An isoleucine on one helix of the target sat cupped by the starting nanobody's framework and CDR side chains, with polar and charged groups further out. That target was the HTH-type transcriptional repressor YtrA from Candidatus Cloacimonadota.

Target sequence: MKIFNAEAPIYLQLRQHIEELILDKALQEEEAIPSIRVMSRDYKLNPITVGNALSSLVDEGILYKKRGVGMYVSPDARQLIIATRGKDFVKEKLEPVLVNARQLEVPKEELYRIIDDIYGGKDE

Starting nanobody (VHH): AVQLQASGGGFVQPGGSLRLSCAASGFTVSTATTGWFRQAPGKEREFVSAIIVNFDDTYYADSVKGRFTISRDNSKNTVYLQMNSLRAEDTATYYCAASVKIGGTGTLKEYWGQGTQVTVSS

Backbone model:
């Protein structure tokens, strides 16, 4: 364990971290991914754990391999992550919080104000 | 059922060689990430070497690079660790491990062999 937390397998946490870098555009579509050796050193993880994370992303189409060159962020990666993770996020994270907010009688107008504050200036 | 059977350990003098074997059943070694770890008494388990699925390269811990070679024989469904120029600090229980896909969503389960003892001593 653990540069990461103990709640989930480390390779899943690394996969999620890479997805977050893609969502934040810190890794751009078509950009090369660091090698397994570089990532193992930088994250202080064994190469099997890094390989598991990268292989799962390849299997889901978020990364792809170029023969003899390395691995790259897929052109559709951001869209795939949003479509998959947005659905899971809304159902598994957002809805329970909103149910709790309603139980605590948080006014709907306050929720709208918070949404406006957070989403202000979005273009995506 | 997935099983990994490690063998080939023993006593060897410094500078000697051993070849460890990890026979796999319940999955095909060429479709899984496989590797070797070791644990000396009183220490945490440490990475030794791996063959990563979907990549052509092998990986080694710095402490064994140039002395150990990982390979596999797909016809025997077996992974090997050739250990040359052995040193006292290589003394440990050696474990083979595999990450095997389960289900249809890319979920991986780690499987471990029982371990085989390697002792390097004068």
């Amino acid at each position: 364990m653990k540069i990461f937390n103990a709640e989930a397998p480390i390779y899943l946490q690394l996969r999620q971290h890479i997805e977050e870098l893609i969502l934040d555009k810190a890794l751009q579509e078509e950009e090369a991914i660091p090698s397994i050796r570089v990532m193992s050193r930088d994250y202080k993880l064994n190469p099997i754990t890094v390989g598991n994370a990268l292989s799962s992303l390849v299997d889901e189409g978020i990364l792809y391999k170029k023969r003899g060159v390395g691995m790259y962020v897929s052109p559709d990666a951001r869209q795939l992550i949003i479509a998959t993770r947005g659905k899971d996020f809304v159902k598994e994270k957002l809805e329970p919080v909103l149910v709790n907010a309603r139980q605590l009688e948080v006014p709907k107008e306050e929720l709208y104000r918070i949404i406006d504050d957070i989403y202000g200036g979005k273009d995506e | 059922a997935v099983q990994l059977q490690a063998s080939g350990g023993g006593f060897v003098q410094p500078g000697g060689s051993l070849r460890l074997s990890c026979a796999a059943s319940g999955f095909t070694v060429s479709t899984a990430t496989t590797g070797w770890f070791r644990q000396a008494p009183g220490k945490e388990r440490e990475f030794v070497s791996a063959i990563i699925v979907n990549f052509d390269d092998t990986y080694y811990a710095d402490s064994v690079k140039g002395r150990f070679t990982i390979s596999r024989d797909n016809s025997k469904n077996t992974v090997y660790l050739q250990m040359n120029s052995l040193r006292a600090e290589d003394t440990a229980t050696y474990y083979c491990a595999a990450s095997v896909k389960i289900g249809g969503t890319g979920t991986l389960k780690e499987y471990w062999g029982q371990g085989t003892q390697v002792t390097v001593s004068s």

Every structure and binding effect described here was computed, not measured. Numbering runs sequentially along each chain, with no antibody scheme, and the cupped isoleucine is target Ile48. Each round made replacements in the baseline, meaning the best design up to that point, and was compared with it.

## Round 1: Gly106→Ser/Leu108→Val

In CDR3, Gly106 only grazed target Tyr11, while Leu108 lay against target Tyr11 and Asn52 and made a backbone hydrogen bond to the tyrosine. Predicted binding was much stronger, and the pair became the baseline.

Val108 kept the leucine's contacts, and Ser106 hydrogen-bonded to target Arg15 and Glu60 while resting against Ser56. The new hydroxyl is a plausible source of the gain, although neither replacement was tested alone.

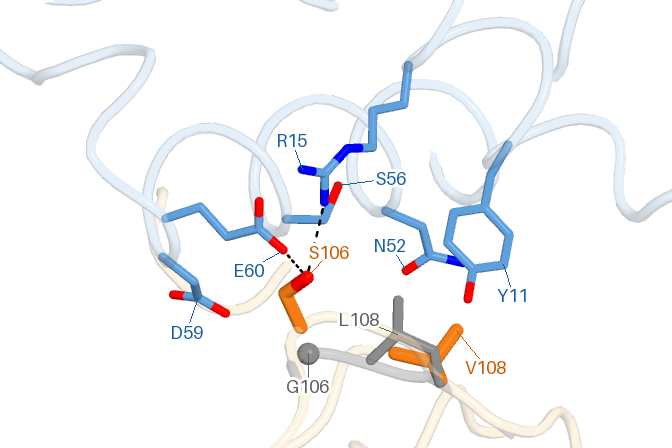
Gly106→Ser/Leu108→Val, with old side chains in gray, new ones in orange, and target residues including Tyr11, Arg15, Asn52 and Glu60 in blue. These views use one predicted model apiece and draw its polar contacts as dashes; only those that persist from model to model count as bonds in the text.

## Round 2: Asn54→Ile

Asn54 in CDR2 hydrogen-bonded to target Ser55 and had a backbone bond to target Lys65. The replacement was predicted to improve binding and was carried forward.

Ile54 preserved the backbone bond and leaned on target Ser55 and Val58. Nonpolar contact with the valine probably outweighed the lost side-chain bond and some lost packing by binder Ile52 and Phe55.

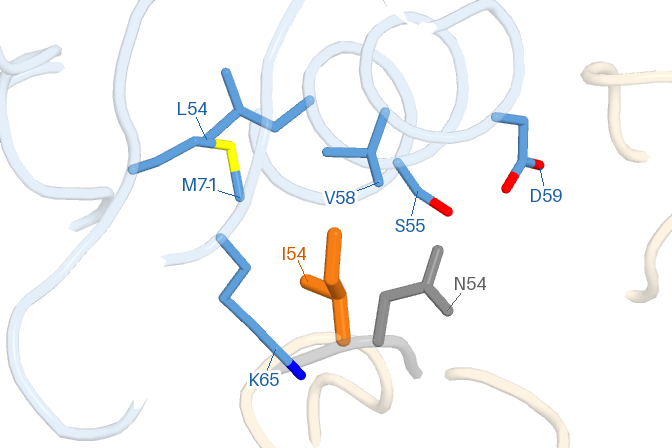
Asn54→Ile beside target Ser55, Val58, Lys65 and Met71.

## Round 3: Thr58→Trp/Ser99→Asn

Thr58 in CDR2 had a backbone hydrogen bond to target Arg37, and Ser99 in CDR3 hydrogen-bonded to target Asn52. The calculation strongly disfavored the pair.

No reliable bound arrangement emerged, so there were no new contacts to read, and either replacement could have been responsible.

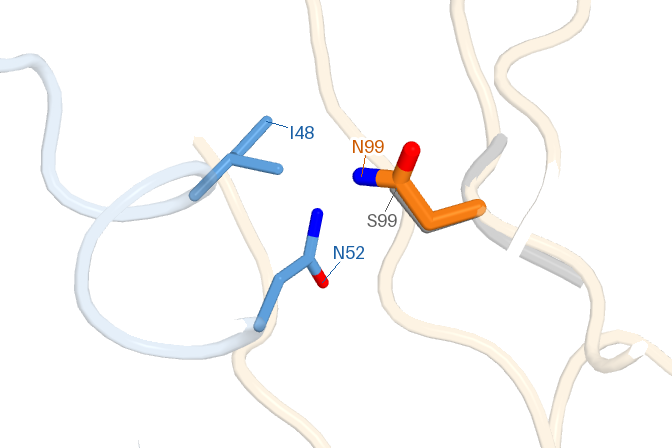
Ser99→Asn with target Ile48 and Asn52.

## Round 4: Tyr59→His/Ser99→Arg

The ring of CDR2 Tyr59 covered target Ile36, Arg37 and Pro47, while binder Ser99 held its bond to target Asn52. This variant came out far behind in the prediction.

Its position on the target was uncertain. Histidine offers less nonpolar surface than tyrosine, and arginine adds length and charge, but their effects could not be separated.

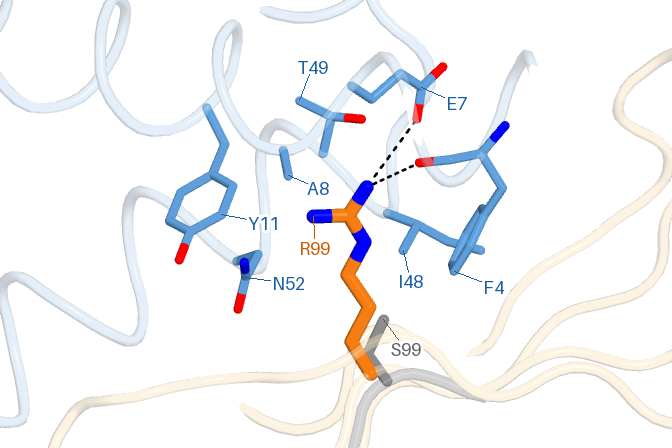
Ser99→Arg among target residues including Tyr11, Ile48 and Asn52.

## Round 5: Phe55→Trp/Lys101→Thr

Phe55 in CDR2 touched target Ile36, Lys65 and Met71, and Lys101 in CDR3 formed a salt bridge with target Asp59. The pair was expected to reduce affinity sharply.

The complex could not be modelled with confidence. Threonine cannot supply a salt bridge, and tryptophan may have been too bulky, so both remained suspects.

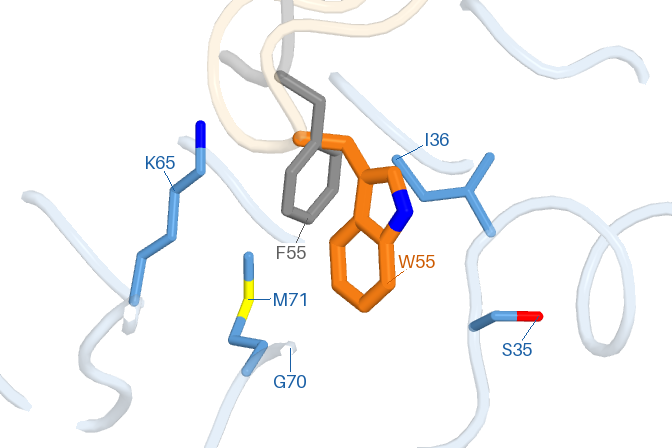
Phe55→Trp near target Ile36, Lys65 and Met71.

## Round 6: Ser99→Gly

Binder Ser99, a hydrogen-bond partner of target Asn52, was now replaced alone. Predicted binding was much weaker.

There was no dependable structure to inspect. Glycine removes the side chain and frees the backbone, so it may have loosened CDR3 while offering no substitute contact.

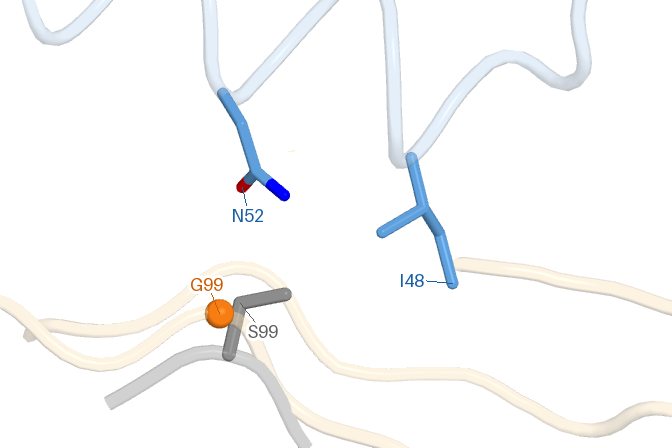
Ser99→Gly next to target Ile48 and Asn52.

## Round 7: Ser106→Gly/Val108→Leu

This pair restored the starting CDR3. In the baseline, Ser106 hydrogen-bonded to target Arg15, Ser56 and Glu60, and Val108 met target Tyr11 and Asn52. The reversal was predicted to impair binding.

Leu108 made the same contacts as valine, whereas Gly106 had no lasting hold on the target. That again suggested the serine's polar network mattered, without isolating it.

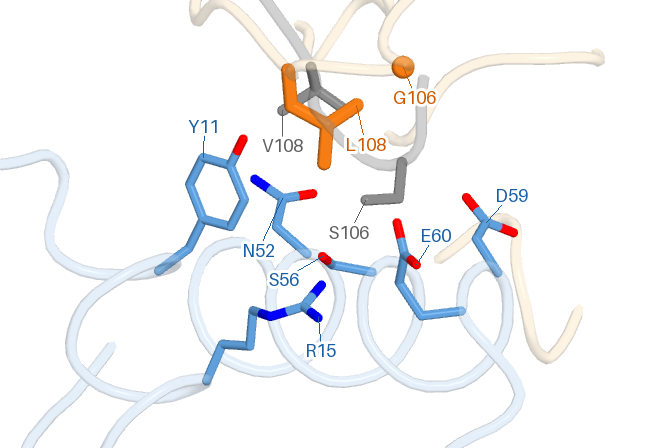
Ser106→Gly/Val108→Leu with target Tyr11, Arg15, Asn52, Ser56 and Glu60.

## Round 8: Ile52→Met

Ile52 in CDR2 sat against target Ile36 and Pro47. Methionine was heavily disfavored by the calculation.

The nanobody had no trustworthy placement. Since both residues are hydrophobic, shape is a likely explanation: a compact, branched side chain may fit where a longer, flexible one does not.

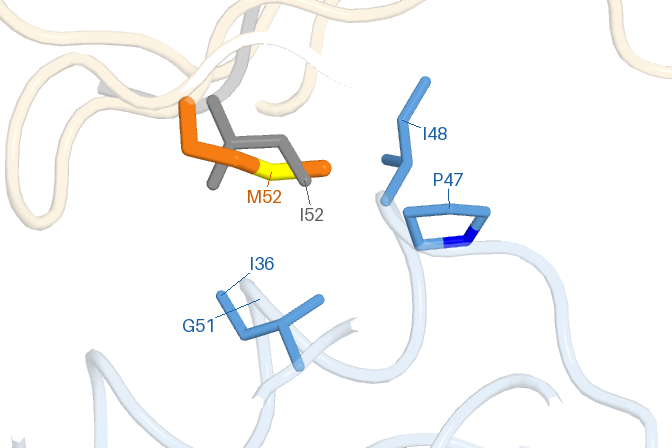
Ile52→Met beside target Ile36, Pro47, Ile48 and Gly51.

## Round 9: Tyr59→Trp

Binder Tyr59 lay across target Ile36, Arg37 and Pro47. Tryptophan came out behind in the prediction.

The larger ring reached the same residues, while binder Phe55 traded target Lys65 for target Leu54. These contacts did not clearly explain the loss.

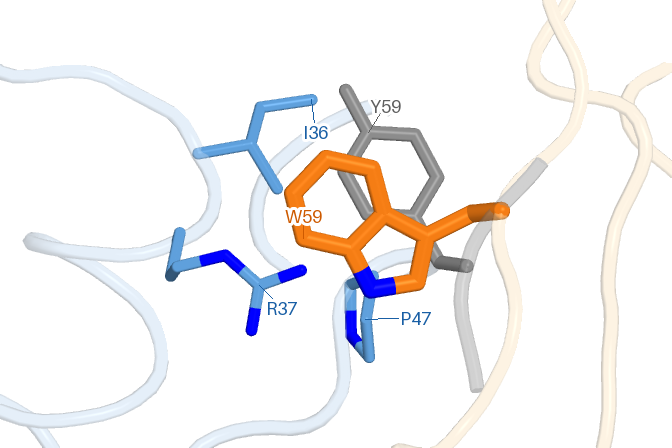
Tyr59→Trp with target Ile36, Arg37 and Pro47.

## Round 10: Phe55→Glu

Binder Phe55 contacted target Ile36, Lys65 and Met71. With glutamate, predicted binding was essentially unchanged, and the baseline stayed.

Glu55 retained only target Ile36, and binder Ile52 shifted from target Ile36 to Ile48. Despite its contacts, the aromatic ring appeared dispensable.

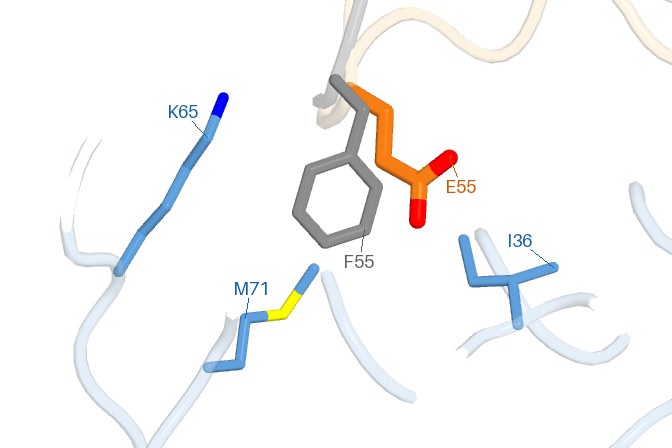
Phe55→Glu beside target Ile36, Lys65 and Met71.

## Round 11: Thr107→Leu

Thr107 in CDR3 only brushed target Tyr11 and Leu12. Leucine came out about level in the prediction and was not kept.

Its contact was just as marginal, so the extra hydrophobic surface probably found little to cover.

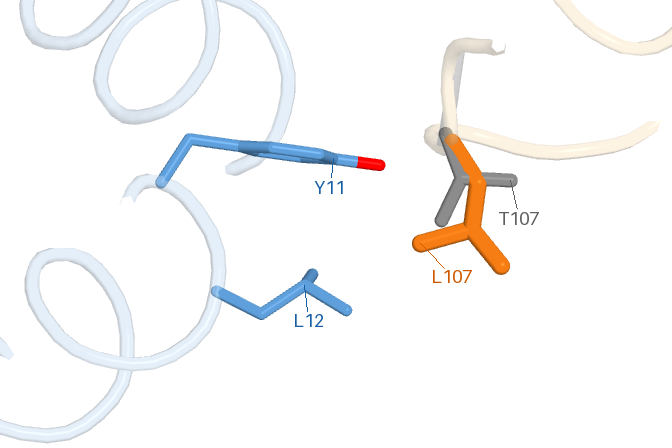
Thr107→Leu near target Tyr11 and Leu12.

## Round 12: Ser99→Phe/Val108→Ile

Binder Ser99 bonded to target Asn52, and Val108 rested on target Tyr11 and Asn52. The calculation neither favored nor disfavored the pair, so the baseline stood.

Ile108 kept the valine's contacts, while Phe99 gave up the hydrogen bond and reached target Ile48. Among other shifts, binder Lys101 gained a bond to target Ser55, and Ser106 lost its backbone bond to target Ser56. New packing may have offset the losses; in this combination at least, Ser99 was not essential.

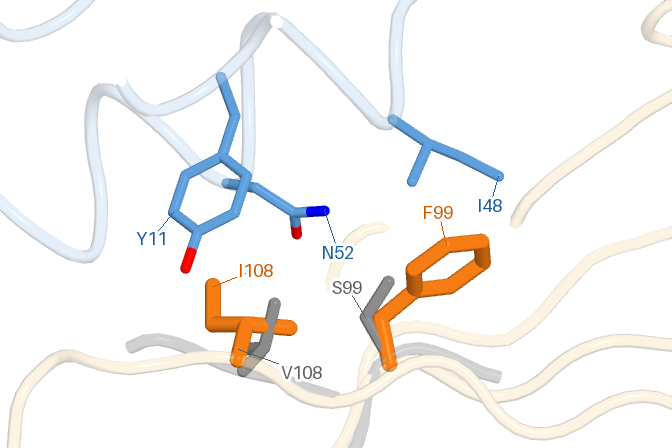
Ser99→Phe/Val108→Ile with target Tyr11, Ile48 and Asn52.

## Round 13: Val108→Ala

Binder Val108 combined a backbone bond to target Tyr11 with packing against that tyrosine and target Asn52. Alanine was predicted to impair binding severely.

The backbone bond survived, but the packing vanished. Binder Ser106 also lost its bond to target Arg15 and its backbone bond to Ser56, suggesting that bulk at position 108 helped seat the neighboring loop.

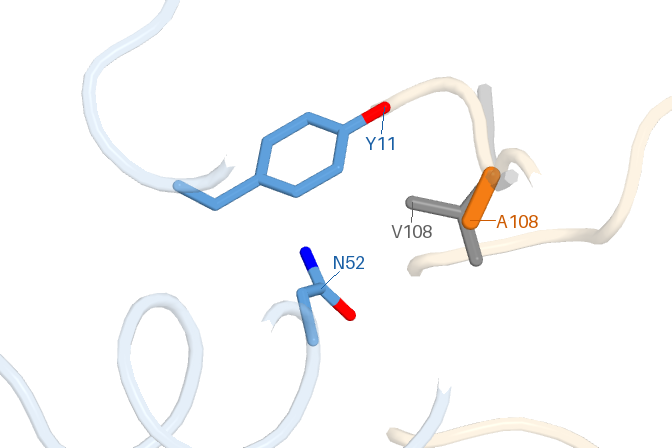
Val108→Ala next to target Tyr11 and Asn52.

## Round 14: Thr33→Asn/Phe55→Asp

Thr33 in CDR1 touched target Ile48, and binder Phe55 lay against target Ile36, Lys65 and Met71. The pair was expected to enhance affinity and became the baseline.

Asn33 hydrogen-bonded to target Asn52, Asp55 kept only target Ile36, and binder Asp57 gained a salt bridge with target Arg37. Binder Ile52 moved from target Ile36 to Ile48, which binder Phe47 no longer touched. The added polar pairings may explain the gain, but neither replacement could be credited alone.

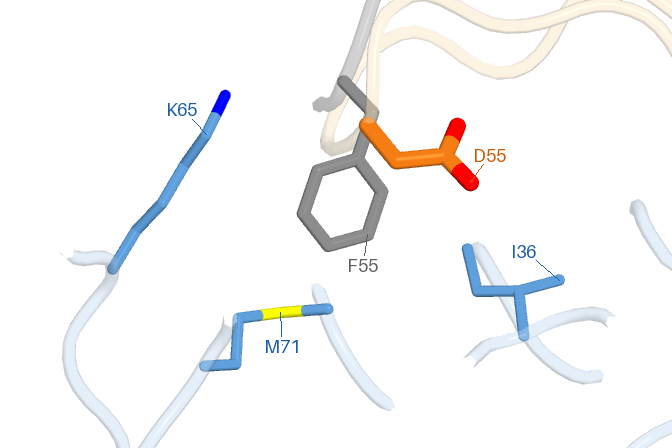
Phe55→Asp with target Ile36, Lys65 and Met71.

## Round 15: Asn33→Phe/Ser106→Ile

Binder Asn33 hydrogen-bonded to target Asn52, as Ser106 did to target Arg15, Ser56 and Glu60. Predicted binding was far weaker with the replacements.

Phe33 met target Gly51, Asn52 and Ser55, and Ile106 touched the serine's former partners, but the hydrogen bonds at both positions were gone. Covering polar groups without bonding to them was probably costly.

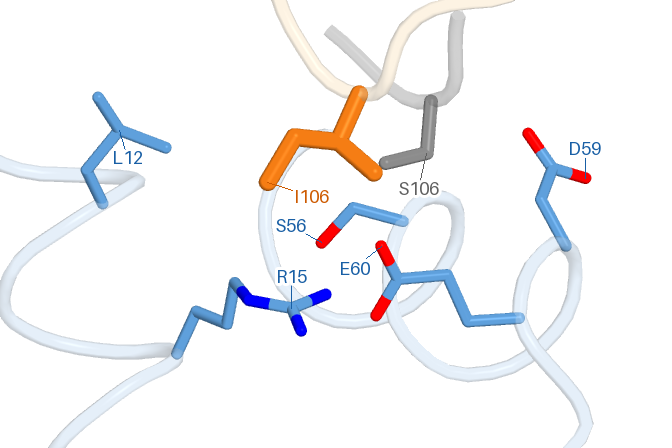
Ser106→Ile among target residues including Arg15, Ser56 and Glu60.

## Round 16: Ile54→Leu/Thr107→Asp

Binder Ile54 contacted target Ser55, Val58 and Met71, while Thr107 skimmed target Tyr11 and Leu12. Expected affinity was about the same, and the pair was not adopted.

The new leucine kept the backbone bond to target Lys65 and settled against target Ile36, Leu54 and Met71, apparently exchanging one nonpolar fit for another. Binder Asp107 stayed peripheral, and Asn33 picked up contact with target Ile48.

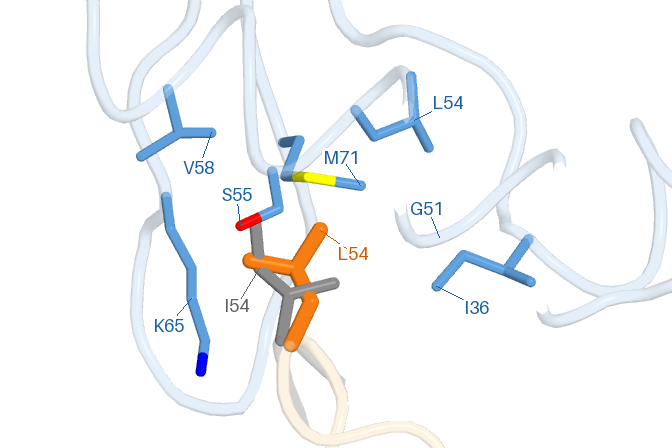
Ile54→Leu with target Ile36, Leu54, Val58, Lys65 and Met71.

## The best design and what the target wants

The round 14 design was best overall, with much stronger predicted binding than the start and a confidently modelled interface. It carried Thr33→Asn/Asn54→Ile/Phe55→Asp/Gly106→Ser/Leu108→Val.

Final sequence: AVQLQASGGGFVQPGGSLRLSCAASGFTVSTANTGWFRQAPGKEREFVSAIIVIDDDTYYADSVKGRFTISRDNSKNTVYLQMNSLRAEDTATYYCAASVKIGGTSTVKEYWGQGTQVTVSS

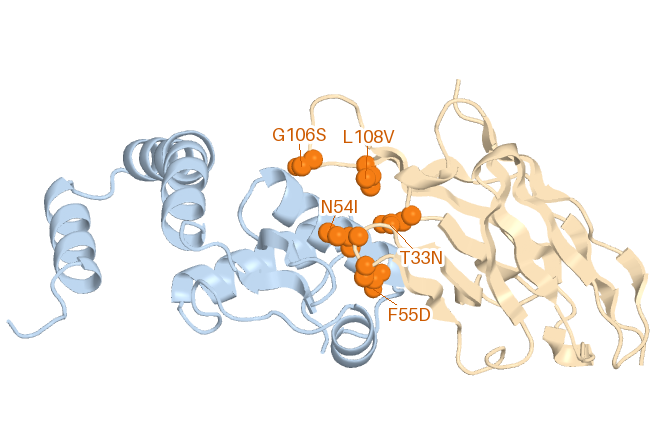
The final complex, with the target in pale blue, the binder in pale orange, and side chains that differ from the start as orange spheres.

The predictions favored a largely nonpolar cradle for target Asn46, Pro47 and Ile48, built from binder Phe37, Phe47, Ala50 and Ile52, with Tyr59 extending it over target Ile36 and Arg37. They also favored aliphatic side chains at two backbone-bonded positions: isoleucine or leucine at binder 54, and something at least valine-sized at 108.

Around these, the preferred design matched polar groups: binder Asn33 and Ser99 with target Asn52, binder Ser106 with target Arg15, Ser56 and Glu60, and binder Asp57 and Lys101 with target Arg37 and Asp59, respectively. Binder position 107 tolerated varied chemistry, and 55 accepted acidic residues.

On their own, glycine at binder 99, alanine at 108, methionine at 52 and tryptophan at 59 were all disfavored. The predictions also argued against the pairs that put asparagine or arginine at 99, removed Lys101, or made both 33 and 106 hydrophobic, although the fault within each pair remained unassigned.